Engineer: The target is a BppU N-terminal domain-containing protein, possibly just one domain of it, and the binder is an antibody Fv.

Target sequence: MSNFVFKRGDTFNLNLQLVDMDDALQYPANDVRRAIDLTGYTFTSQVKTLDGTAVATLTCAVLNQSTQKGWLNVKSEASTAAWPLGLCQMDIKAVVSGTTQHTETLTFQVIDGVTA

Starting design: VH: QVQLVESGGGVVRPGRSLRLSCAASGFTFSDHMMNWVRQAPGKGLEWVAYILSDGNDKYYRDSVKGRFTISRDDSKNTLYLQMNSLRTEDTAVYYCARESLITDENVPAALVIDVWGLGTTVTVSS VL: DIVMTQSPLSLSVTPGEPASISCRSSQSLLRIGGEIFLDWYLQKPGHSPQLLIYLASNRFSGVPDRFSGSGSGTEYTLKISRVEAEDVGVYYCMQDRSLYLTFGQGTKLEIK

Where does the antibody sit?

Analyst: On a patch of short helices and loops, running from target D20 to Y41 and taking in a second loop at Q65 to K69. HC and LC mark the antibody's heavy and light chains, each numbered sequentially. The structures and binding changes discussed here all come from computational prediction, with no laboratory measurement behind them.

Engineer: Each step is compared with the best design so far, the reference. What happens with LC G33→W?

Analyst: This CDR-L1 glycine hydrogen-bonds through its backbone to target Y41. Tryptophan is predicted to weaken binding greatly, and no reliable bound arrangement emerges. The loop probably lies too close to the target to fit a large ring.

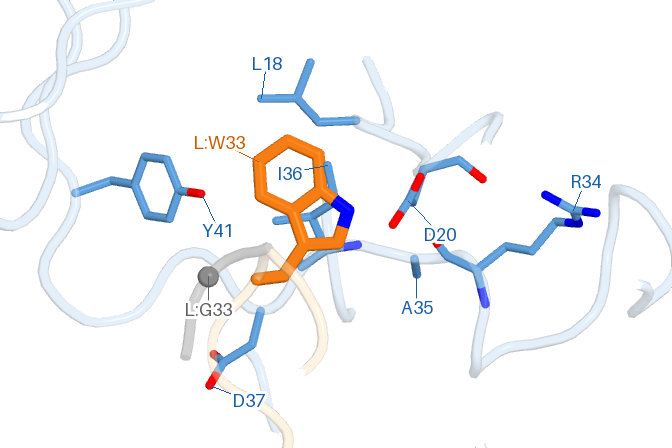
LC G33→W overlaid on the reference pose, with the old residue gray, the new one orange and target residues, including I36, D37 and Y41, blue. Throughout, dashed lines are the polar contacts of just the one model drawn; the text follows the consensus of the predictions, so the two can differ.

Engineer: And HC Y59→W, in CDR-H2?

Analyst: The tyrosine only grazes target P28. Predicted binding is essentially unchanged, so the reference stays. Tryptophan does rest against P28, and HC Y50 gains a hydrogen bond to target R33, but these contacts bring no clear benefit.

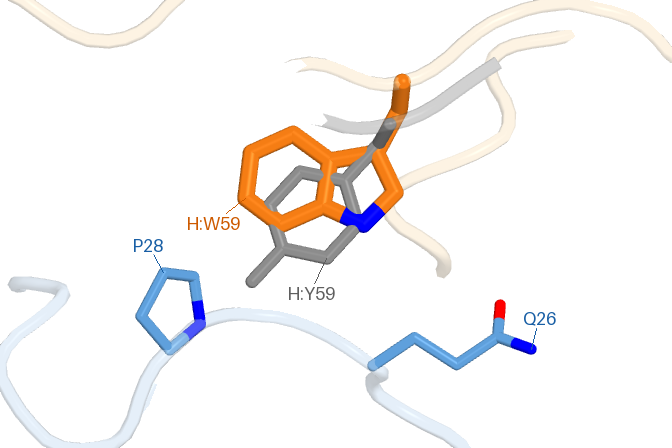
HC Y59→W beside target Q26 and P28.

Engineer: What about HC Y50→H together with LC F37→E?

Analyst: HC Y50 in CDR-H2 lightly contacts target D31 and R33, while LC F37 in CDR-L1 lies against that same arginine. The pair is predicted to weaken binding sharply, leaving the antibody's placement uncertain. Glutamate could in principle pair with arginine, but the aromatic surface may matter more. Neither substitution is tested alone.

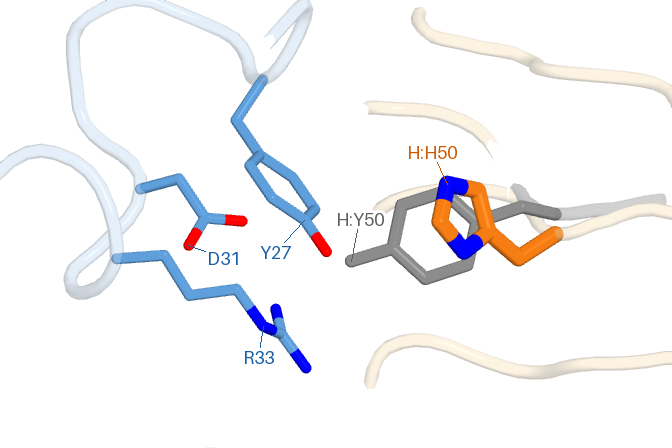
HC Y50→H overlaid on the reference pose, with target Y27, D31 and R33.

Engineer: How do HC A109→P and HC L111→G fare together?

Analyst: Both are in CDR-H3. The alanine's backbone hydrogen-bonds to the backbone of target Q65 and to K69, which it also leans on, and the leucine covers target V32 and R33. Predicted binding is much weaker, with no dependable complex. Proline lacks a backbone NH and glycine removes a hydrophobic side chain, so either could be responsible.

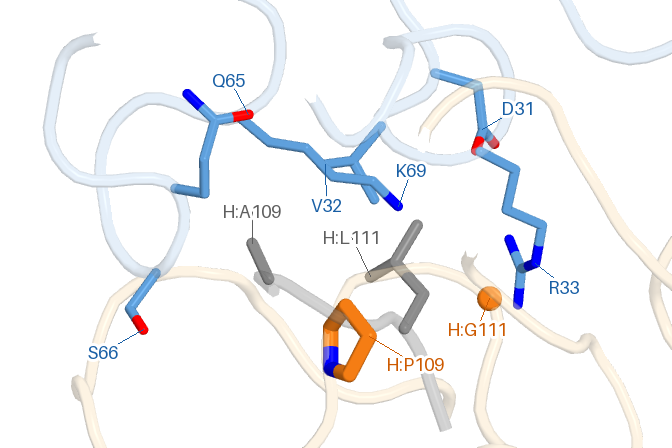
HC A109→P and HC L111→G overlaid on the reference pose, near target V32, R33, Q65 and K69.

Engineer: What does HC D104→A do?

Analyst: This CDR-H3 aspartate uses its backbone to hydrogen-bond with target S66. The substitution is predicted to weaken binding severely, and the model cannot place the antibody with confidence. Alanine has the same backbone groups, so that contact doesn't explain the result. Perhaps the aspartate side chain helps shape the loop.

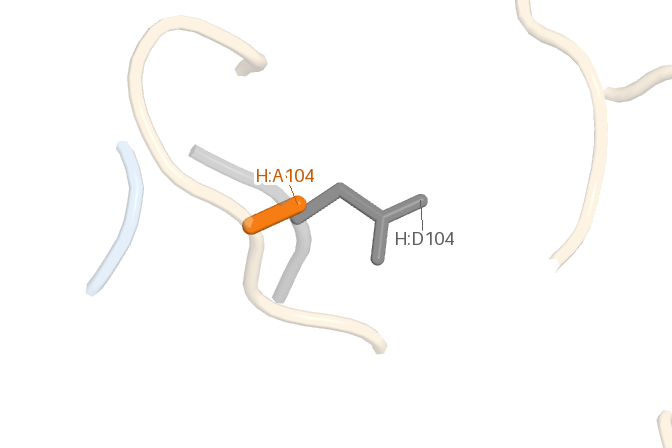
HC D104→A, with no target residue near enough to be drawn.

Engineer: And LC Y100→I, in CDR-L3?

Analyst: The tyrosine rests against target Q26. With isoleucine, modelled binding weakens drastically and there are no trustworthy contacts to inspect. A hydrophobic side chain that branches next to the backbone may fit this spot poorly.

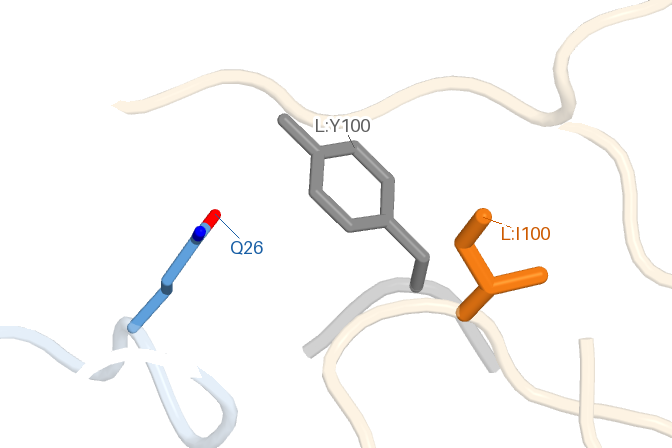
LC Y100→I beside target Q26.

Engineer: How about LC G33→T?

Analyst: This is again the glycine whose backbone bonds to target Y41. Threonine is also predicted to weaken binding greatly, with no settled pose. Since a modest side chain fares like a huge one, the position may need glycine's tiny size or its backbone freedom.

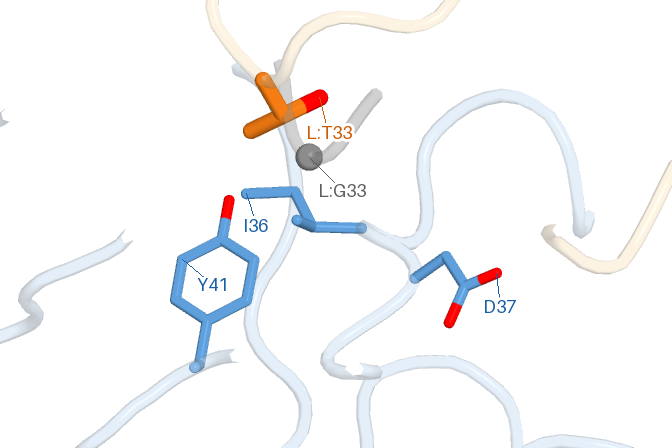
LC G33→T with target I36, D37 and Y41.

Engineer: What comes of HC P108→L?

Analyst: This CDR-H3 proline sits against target D37 and K69. The prediction is for far weaker binding and an unresolved interface, so the starting design remains the reference. Leucine is bulkier and lacks the ring that probably holds the neighbouring backbone in position for hydrogen bonding.

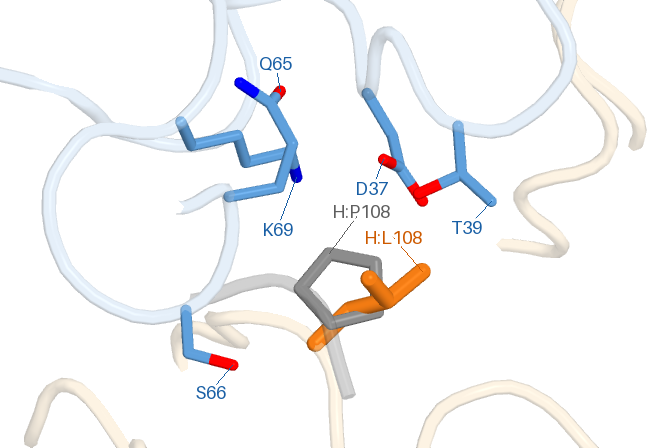
HC P108→L among target D37, Q65, S66 and K69.

Engineer: And LC R97→Y?

Analyst: The arginine, in CDR-L3, lies against L25 in a target helix. Tyrosine is predicted to strengthen binding, and this variant becomes the reference. It keeps the L25 contact and LC S98 joins in, although LC R31 loses its contacts with target R34 and A35. An uncharged aromatic ring is plausibly a better partner for leucine than a charged side chain.

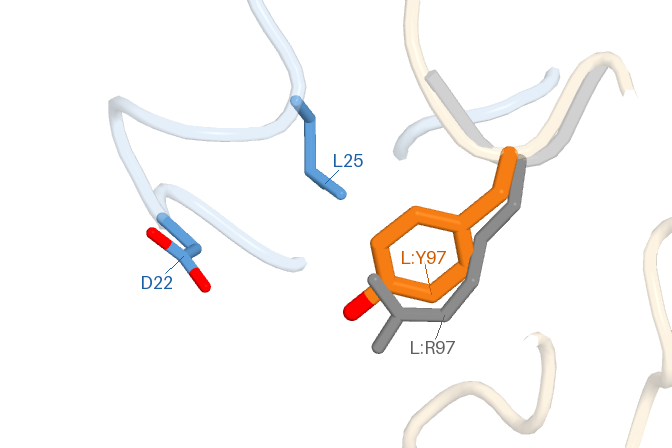
LC R97→Y with target D22 and L25.

Engineer: What about LC R31→M combined with LC L99→Q?

Analyst: LC R31 in CDR-L1 now touches target L25 and hydrogen-bonds to the backbone of target R33. LC L99 in CDR-L3 bonds backbone to backbone with target L25 and nestles against Q26 and Y27. Together the substitutions are predicted to weaken binding heavily, and no convincing complex forms. Methionine cannot donate arginine's side-chain hydrogen bonds, and glutamine makes a hydrophobic contact polar, but their effects can't be separated.

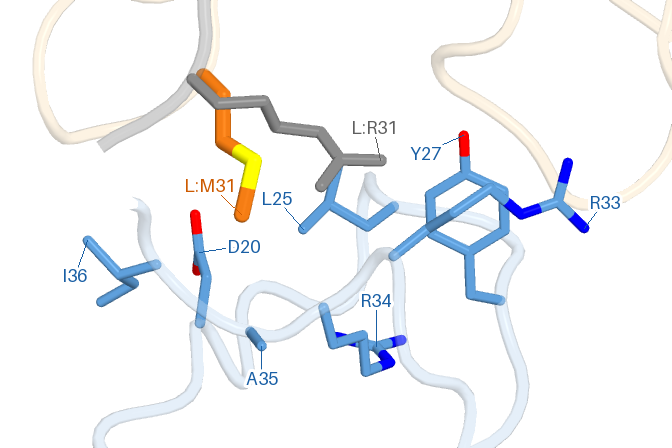
LC R31→M with target residues including D20, L25 and R33.

Engineer: How does LC Y100→S turn out?

Analyst: It replaces the tyrosine resting on target Q26. Predicted binding strengthens, and serine is carried forward. It has no steady target contact itself. Elsewhere, HC Y50 gains a hydrogen bond to target D31, HC L52 meets target P28 and LC E35 settles against target K69. Meanwhile HC A109 stops leaning on K69, and LC S98 loses its backbone bond to target Y27. Given the isoleucine result, a small polar residue may let the surrounding loops seat better where a branched hydrophobic one cannot.

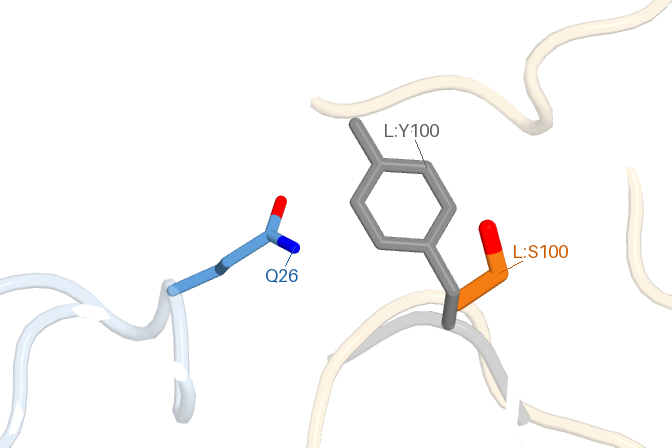
LC Y100→S beside target Q26.

Engineer: And HC T103→D with HC A109→P?

Analyst: In CDR-H3, the threonine touches target S66, and the alanine still makes backbone bonds to target Q65 and K69. This step is predicted to weaken binding by a wide margin, without a reliable pose. Both variants containing this proline fare badly, which casts suspicion on it, but it never appears alone and the added negative charge could also hurt.

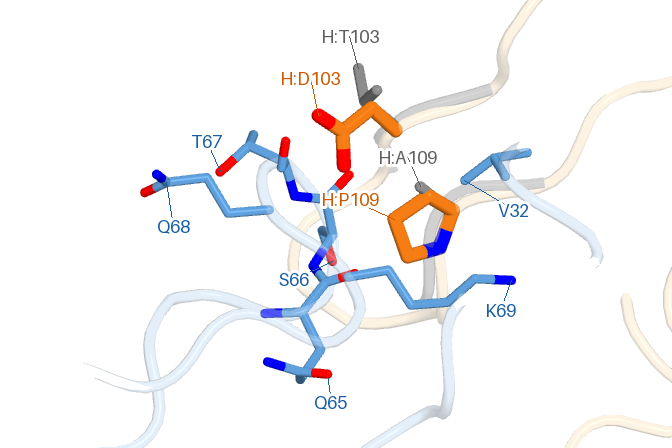
HC T103→D and HC A109→P overlaid on the reference pose, near target Q65, S66, T67 and K69.

Engineer: What happens with HC L52→T plus HC A110→T?

Analyst: The CDR-H2 leucine lies against target P28, and the CDR-H3 alanine just brushes target V32. The pair is predicted to strengthen binding, so both enter the reference. HC T52 only skims P28, while HC T110 lightly touches target V32, R33 and K69. Some packing is lost, between HC L101 and target V32 and between LC D96 and target R33. However, LC E35 also loses a close approach of like charges with target D37. Less repulsion may help, though the contacts offer no firm explanation and neither threonine can take sole credit.

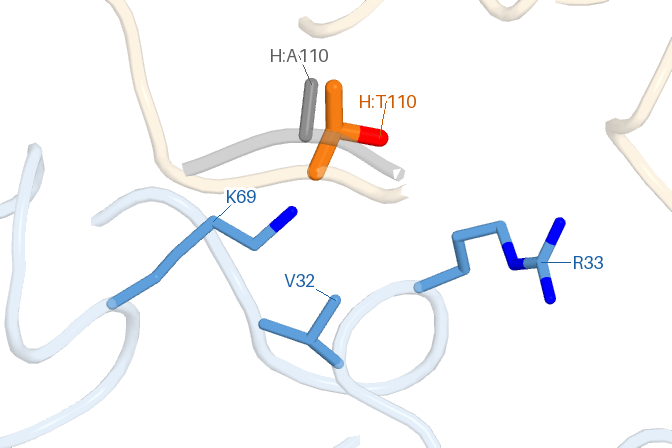
HC A110→T with target V32, R33 and K69.

Engineer: And LC S98→W?

Analyst: This CDR-L3 serine sits against target L25. Binding is predicted to weaken greatly, with no well-defined complex, and the reference stays. Tryptophan probably crowds a loop that runs close along the target's backbone.

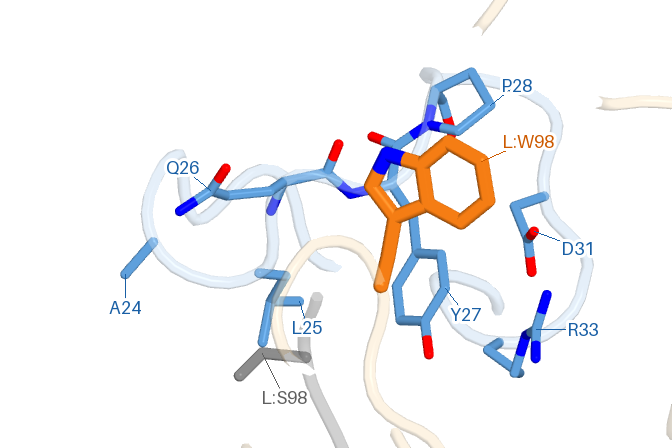
LC S98→W overlaid on the reference pose, near target L25, Q26, Y27 and R33.

Engineer: Which design ranks highest overall?

Analyst: The one carrying LC R97→Y, LC Y100→S, HC L52→T and HC A110→T. It is predicted to bind far more strongly than the start, though confidence in its modelled interface is only moderate.

Final design: VH: QVQLVESGGGVVRPGRSLRLSCAASGFTFSDHMMNWVRQAPGKGLEWVAYITSDGNDKYYRDSVKGRFTISRDDSKNTLYLQMNSLRTEDTAVYYCARESLITDENVPATLVIDVWGLGTTVTVSS VL: DIVMTQSPLSLSVTPGEPASISCRSSQSLLRIGGEIFLDWYLQKPGHSPQLLIYLASNRFSGVPDRFSGSGSGTEYTLKISRVEAEDVGVYYCMQDYSLSLTFGQGTKLEIK

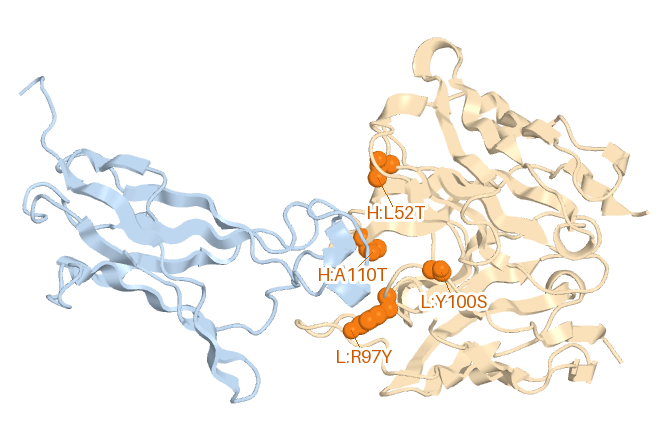
The whole final complex, with the target pale blue, the binder pale orange and the side chains that differ from the start as orange spheres.

Engineer: So what does this target want from a binder?

Analyst: The predictions favor surrounding target R33 with acidic, aromatic and hydrophobic groups: salt bridges from HC E99 and LC D96, a hydrogen bond from HC Y50, and packing from LC F37 and HC L111.

Along target L25 to Y27, they favor tyrosine at LC 97, leucine at LC 99 and small polar residues at LC 98 and 100, with LC R31 reaching the target backbone nearby. The target's Q65 to K69 loop is held largely by CDR-H3 backbone hydrogen bonds, which argues for keeping HC D104, P108 and A109, while LC E35 supplies a salt bridge to target K69. Threonines at HC 52 and 110 are favored as a pair.

They disfavor replacing glycine at LC 33, adding bulk at LC 98, putting isoleucine at LC 100 and disturbing the residues that appear to shape CDR-H3. Extra contact alone is a poor guide, since a smaller side chain that touches less can give stronger predicted binding.